Researcher: How can a nanobody grip a mostly helical surface where greasy side chains lie among polar and charged ones? The target is a HepT-like domain-containing protein from Microcystis.

Target sequence: MTNLSIQDRINQELNKIFQALQQLEIFLRELSHQSNVMYQNALINSIALNLHGVYTGIERIFEAIAKKIDQRFPTGDKWHRDLLEQMSVDIPRVRKAVITEETRLILDELRRFRQIED

Starting nanobody: QVQLQESGGGLVAAGGSLRLSCAASGNISNIFAMGWYRQAPGKERELVASITYDGSTFYADSVKGRFTISRDNAKNTVYLAMASLKPEDTAVYYCAAEDRLAILDLGPFLFGGRYWGQGTQVTVSS

Predicted starting complex, target first:
Amino acid sequence: MTNLSIQDRINQELNKIFQALQQLEIFLRELSHQSNVMYQNALINSIALNLHGVYTGIERIFEAIAKKIDQRFPTGDKWHRDLLEQMSVDIPRVRKAVITEETRLILDELRRFRQIED
Amino acid sequence: QVQLQESGGGLVAAGGSLRLSCAASGNISNIFAMGWYRQAPGKERELVASITYDGSTFYADSVKGRFTISRDNAKNTVYLAMASLKPEDTAVYYCAAEDRLAILDLGPFLFGGRYWGQGTQVTVSS
Repeated sequence: MTNLSIQDRINQELNKIFQALQQLEIFLRELSHQSNVMYQNALINSIALNLHGVYTGIERIFEAIAKKIDQRFPTGDKWHRDLLEQMSVDIPRVRKAVITEETRLILDELRRFRQIED
Repeated sequence: QVQLQESGGGLVAAGGSLRLSCAASGNISNIFAMGWYRQAPGKERELVASITYDGSTFYADSVKGRFTISRDNAKNTVYLAMASLKPEDTAVYYCAAEDRLAILDLGPFLFGGRYWGQGTQVTVSS
């Protein structure tokens, strides 16, 4: 691990996530107005790529929070799901929940989409 | 909370220029990015340009080369310099600000959880 502070690492990942979310806004808007099937399919592929990037960036931030702030990282076959649960709850004397239950559910759907072959 | 105050809108002839300003106040320490959206009558609000805390910029294809976003960190103010204005640029322009925690909580994707200004009208006459 380099000497980047946790804050610097989180900010680097946030920049990537923000760029992907902006692209998603654009592509979703364009999709809602597009009637050509070939262009619709290209937009859907671009949306999927950006959704994978958003999920991956968020998961990397959550891994950093779990390791550096919580000092507890889930293990076992379901660690991806357990990590999302960990981010959705308060940890007394350490930190408040990072995400809402609504967001946890959305991220869980994106997790399943990213790991469709699992 | 965060308050955003836009200024600088108005009526301008095609080919002209305008400069919009948006001052941020309140609890601004967690603002990660600020930007401009626009909404023409009967149309959806669309992203125009954004700038992050570290100065990285984004522009919609329709405004690239004509619009420039910039930030004055001392004044907590972002600017949108608009040049070579066209009638299709006519819209209400809204300032937006993105909180770090809202980004992690997918606020932009859920179209809630960002702060909005009241909007300023830009009208470009042909």

Modeller: It has to cover the greasy patches without leaving buried polar groups unpartnered. Every structure and outcome here is computed, not measured. Positions run sequentially along each chain, with no antibody numbering scheme.

Researcher: What comes of mutating the binder's F to M at position 58 in CDR2 and I to H at 103 in CDR3?

Modeller: The mutant ranks far worse than the start, with no reliable pose. F58 originally rests on target Q22 and I26, and I103 on target L14 and F18. Losing the ring or adding polarity beside that greasy patch could each be responsible.

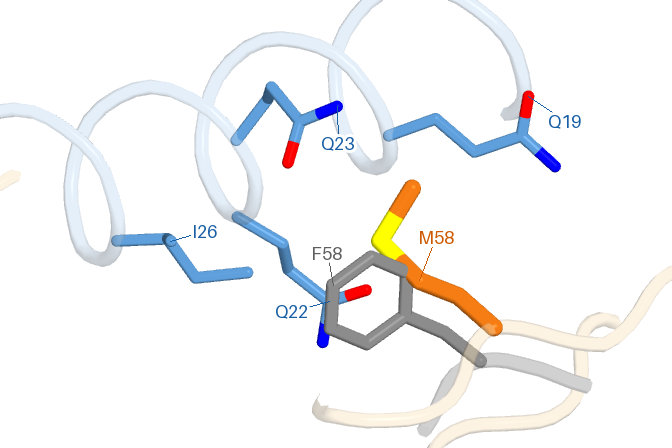
F to M at binder position 58 near target Q22 and I26, with the old side chain gray, the new one orange and target residues blue. Here and below, any dashes link polar atoms that lie close in one sampled model; the discussion ignores those that don't recur across predictions.

Researcher: How about A to M at position 33 in CDR1, Y to H at 53 in CDR2, and L to D at 106?

Modeller: Far worse in rank, and its placement is uncertain. In the starting binder, A33 meets target F18, Y53 meets target N11, and L106 lies against target I58, T103, I106 and L107. Burying a carboxylate there is probably costly, though that mutation isn't isolated.

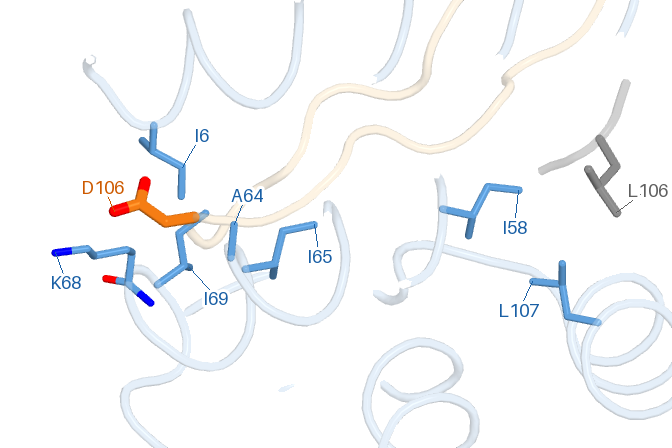
L to D at position 106, overlaid on the earlier pose, with target I58 and L107.

Researcher: And A to M at position 33, F to L at 58, and D to E at 105?

Modeller: This ranks far worse, with no dependable model of the complex. Binder D105 hydrogen-bonds to target T100 and T103, and a longer side chain might overshoot them. The changes beside target F18 and I26 could matter as much.

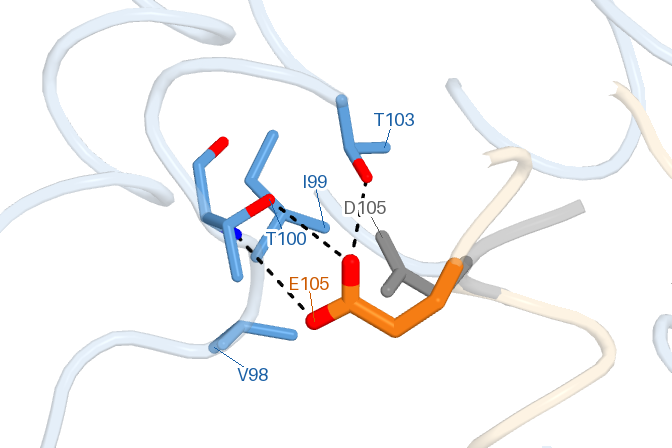
D to E at position 105, with target T100 and T103.

Researcher: What about F to D at position 58 with R to L at 100 in CDR3?

Modeller: The pair ranks far worse, and the binder finds no convincing position. Aspartate is a poor substitute for a ring against target I26, and leucine cannot make binder R100's hydrogen bond to target N11. Either might explain it.

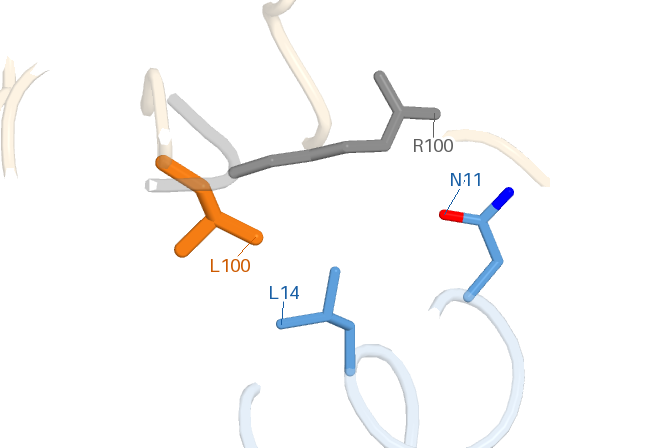
R to L at position 100, overlaid on the earlier pose, with target N11 and L14.

Researcher: Suppose CDR3 takes E to Q at position 98, I to L at 103, and R to I at 114?

Modeller: That ranks worse. Binder Q98 still touches target F18, but L103 loses that ring and keeps only target L14. I114 gives up arginine's salt bridge to target E25. Both losses plausibly count, and the start remains the working design.

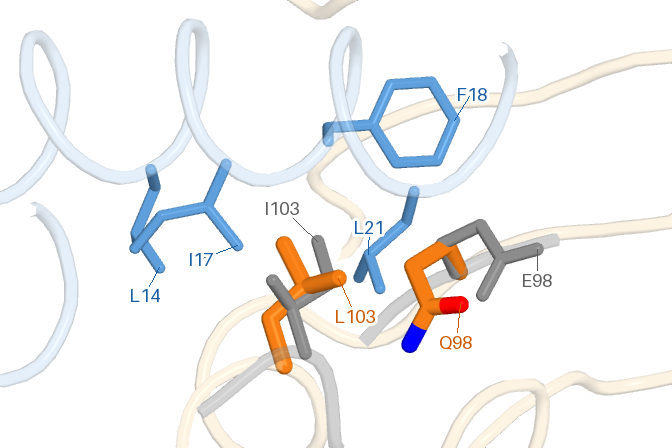
I to L at position 103 and E to Q at 98, with target L14 and F18.

Researcher: What happens with F to Q at position 32 in CDR1 and L to F at 104?

Modeller: It ranks far worse and yields no trustworthy pose. Binder F32 covers target L14, N15 and F18, while L104 fits against target L14 and I61. Glutamine may offer too little greasy surface, or phenylalanine too much bulk.

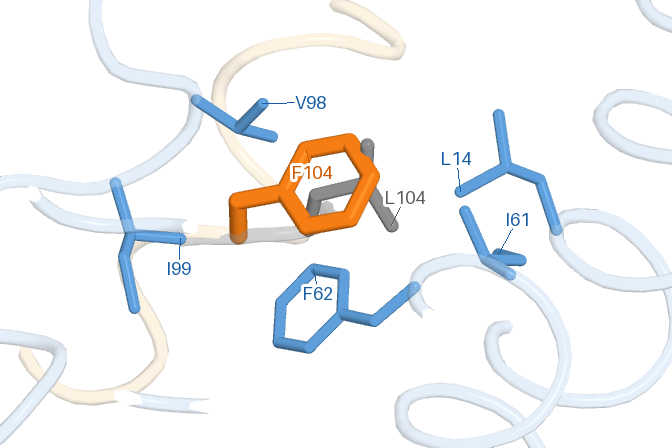
L to F at position 104, with target L14 and I61.

Researcher: And D to T at position 54 in CDR2, alone?

Modeller: Even alone, it ranks far worse, leaving the pose unresolved. Binder D54 only grazes target N15, so its contacts don't explain the result. It might help shape the loop.

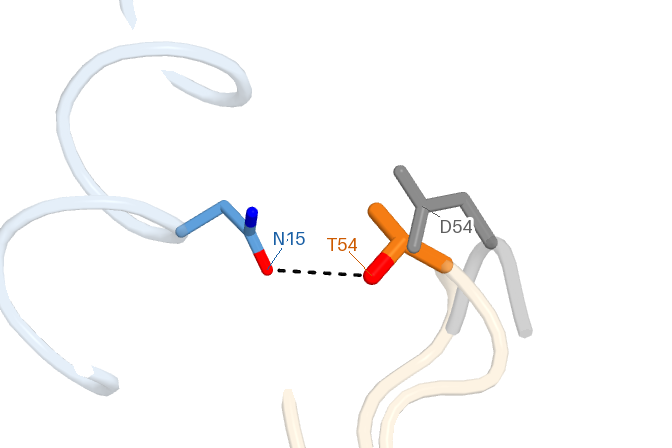
D to T at position 54, with target N15.

Researcher: How do F to L at position 32, Y to W at 53, and R to E at 100 fare?

Modeller: Together they rank far worse. Binder L32 keeps target L14 but loses N15 and F18. W53 no longer rests on target N11, and E100 stays against target L14 without the hydrogen bond to N11. Binder T52 and I103 gain packing, apparently too little to compensate.

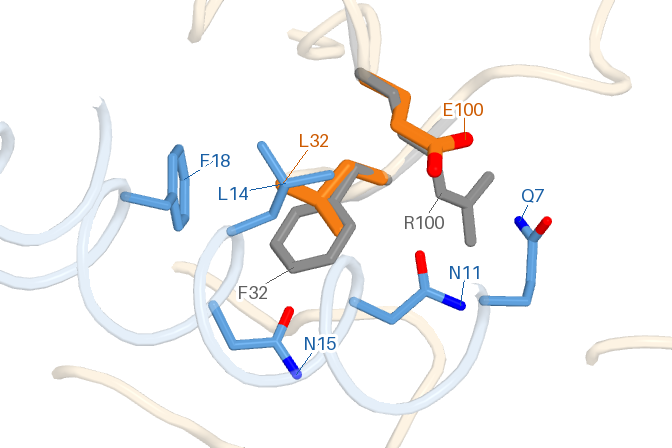
F to L at position 32 and R to E at 100, with target N11, L14 and F18.

Researcher: What about D to N at position 105 and L to M at 106?

Modeller: This mutant ranks better and becomes the working design. Binder N105 keeps hydrogen bonds to target T103 and the T100 backbone, and adds one to the V98 backbone. Unlike aspartate, an amide can donate to a carbonyl, which may suit this loop. Flexible M106 trades leucine's partners for target V54 and L110. The two mutations' contributions can't be separated.

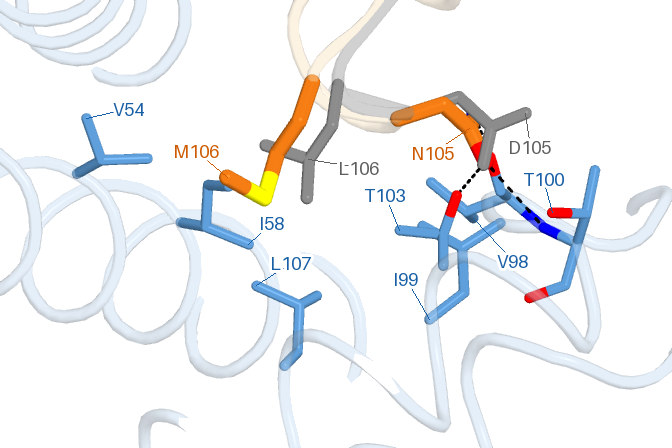
D to N at position 105 and L to M at 106, with target V54, V98, T100 and T103.

Researcher: And P to L at position 108 in CDR3?

Modeller: It ranks better and is carried forward. Binder P108 touches target L21, yet L108 has no lasting target contact. Instead, binder M106 and F109 gain target I106, and F111 takes over target L24 from F109. Removing proline's backbone constraint probably lets the loop settle differently.

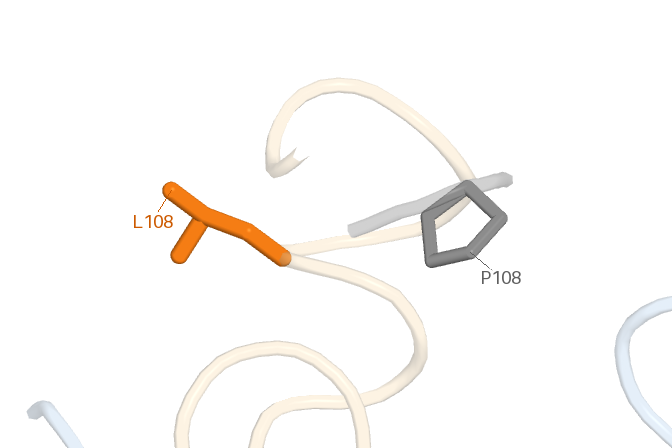
P to L at position 108, with the old binder overlaid on the new pose.

Researcher: What of S to T at position 50 in CDR2, L to F at 101, and F to M at 109?

Modeller: The trio ranks better, so all three join the working design. Binder T50 preserves serine's packing on target F18 and hydrogen bond to Q22. F101 lies against target T100, where leucine merely brushed V98. M109 keeps target I106 and adds E102 and T103. Broader coverage may explain the gain, but no single mutation can claim it.

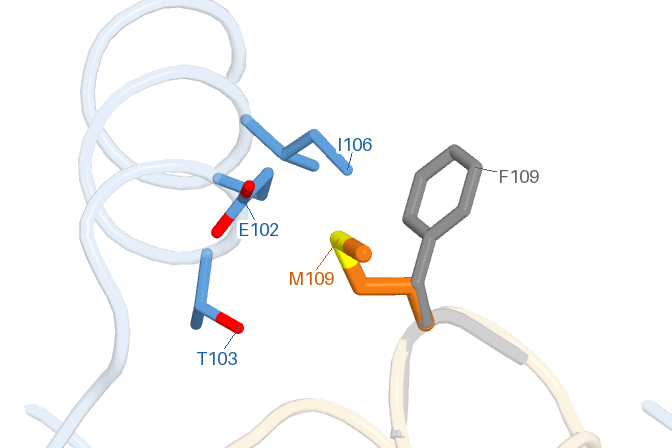
F to M at position 109, with target E102, T103 and I106.

Researcher: How does L to Y at position 104 do?

Modeller: It ranks far worse than the working design. Binder Y104 keeps target L14 but swaps I61 for V98, and binder E44 loses its hydrogen bond to target H33. An aromatic ring probably fits this spot poorly, consistent with the earlier mutant carrying phenylalanine here.

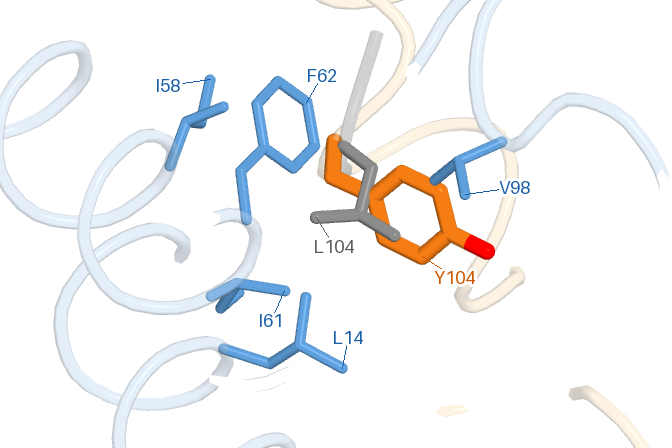
L to Y at position 104, with target L14, I61 and V98.

Researcher: What about S to F at position 56, F to P at 58, and G to V at 107?

Modeller: The ranking is far worse, with no credible docking. Binder S56 and G107 only skim target N15 and L21 respectively. Larger side chains may crowd them, while proline removes the ring at 58 and could distort the backbone.

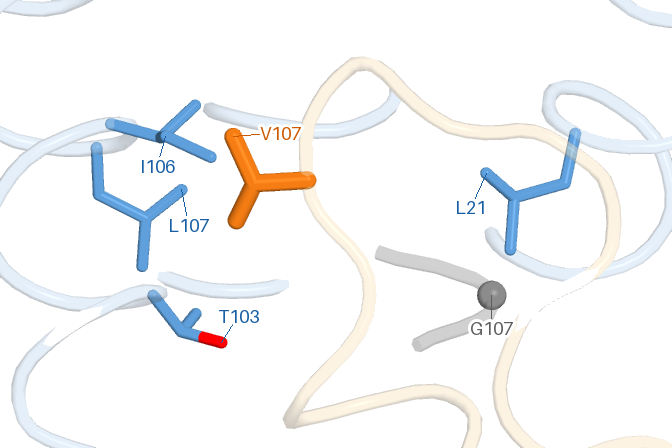
G to V at position 107, overlaid on the earlier pose, with target L21 and I106.

Researcher: And N to S at position 105 with F to H at 111 in CDR3?

Modeller: Those rank far worse. Binder S105 touches target T103 but loses asparagine's hydrogen bonds, perhaps being too short. H111 keeps target E25 while abandoning L24 and L28, which phenylalanine covers. Polar anchoring and greasy packing suffer together.

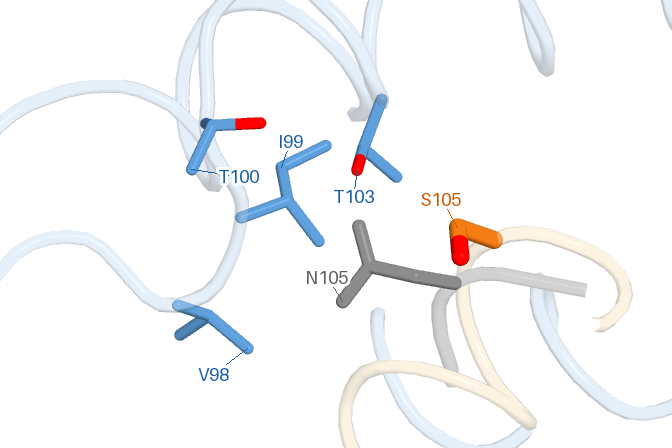
N to S at position 105, with target V98, T100 and T103.

Researcher: What does L to I at position 110 in CDR3 do?

Modeller: The rank is essentially unchanged, so leucine stays. Binder I110 sits against target L24 and E25, where leucine only brushes L21 and L24. Meanwhile binder F111 gains target L21 but loses L24 and L28, so the changes may cancel.

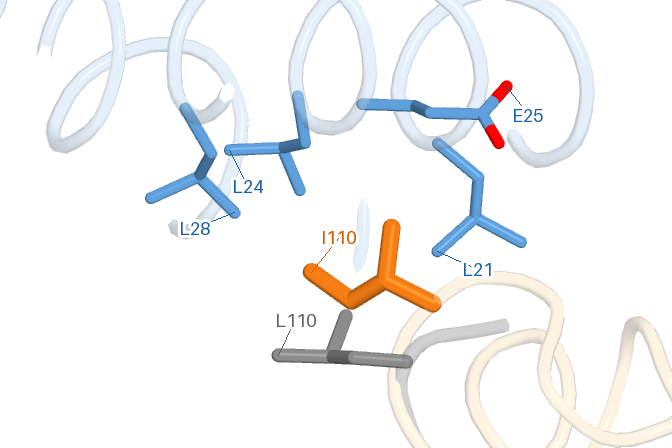
L to I at position 110, with target L24 and E25.

Researcher: And F to K at position 32 with F to L at 101?

Modeller: That mutant ranks far worse and has no well-defined pose. Binder F32 covers target N11, L14 and N15 in the working design, and lysine brings a charge beside that leucine. Reverting 101 also removes the ring against target T100, so the cause is ambiguous.

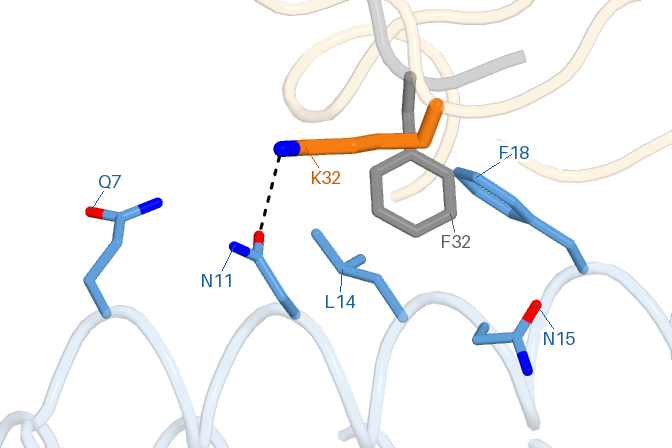
F to K at position 32, with target N11, L14 and N15.

Researcher: Which design comes out best overall?

Modeller: The working design, with T50, F101, N105, M106, L108 and M109. It ranks far better than the start, and its interface is predicted with confidence.

Final sequence: QVQLQESGGGLVAAGGSLRLSCAASGNISNIFAMGWYRQAPGKERELVATITYDGSTFYADSVKGRFTISRDNAKNTVYLAMASLKPEDTAVYYCAAEDRFAILNMGLMLFGGRYWGQGTQVTVSS

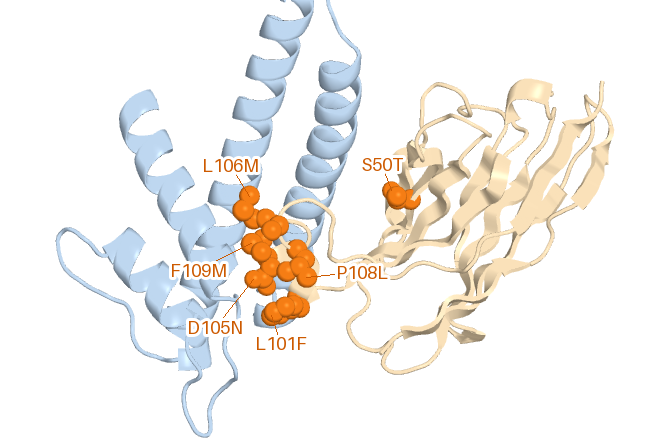
The final complex, with the target pale blue, the binder pale orange and mutated side chains as orange spheres.

Researcher: So what does this target want from a binder?

Modeller: The predictions favor greasy cover with well-placed polar partners. Binder F32, I103 and L104 surround target L14, methionines at 106 and 109 meet target I106, and F58 and F111 cover target I26 and L28 respectively. N105 supplies an amide for the target's loop backbone, while leucine does better than proline at 108. Binder R100 hydrogen-bonds to target N11, R114 pairs with target E25, and framework E44 and E46 pair with target R29.

The clearest things to avoid are tyrosine at 104 and threonine at 54. Mutants that lose the ring at 32 or 58, or put polar groups against the greasy patches, also rank far worse, though always with other mutations present.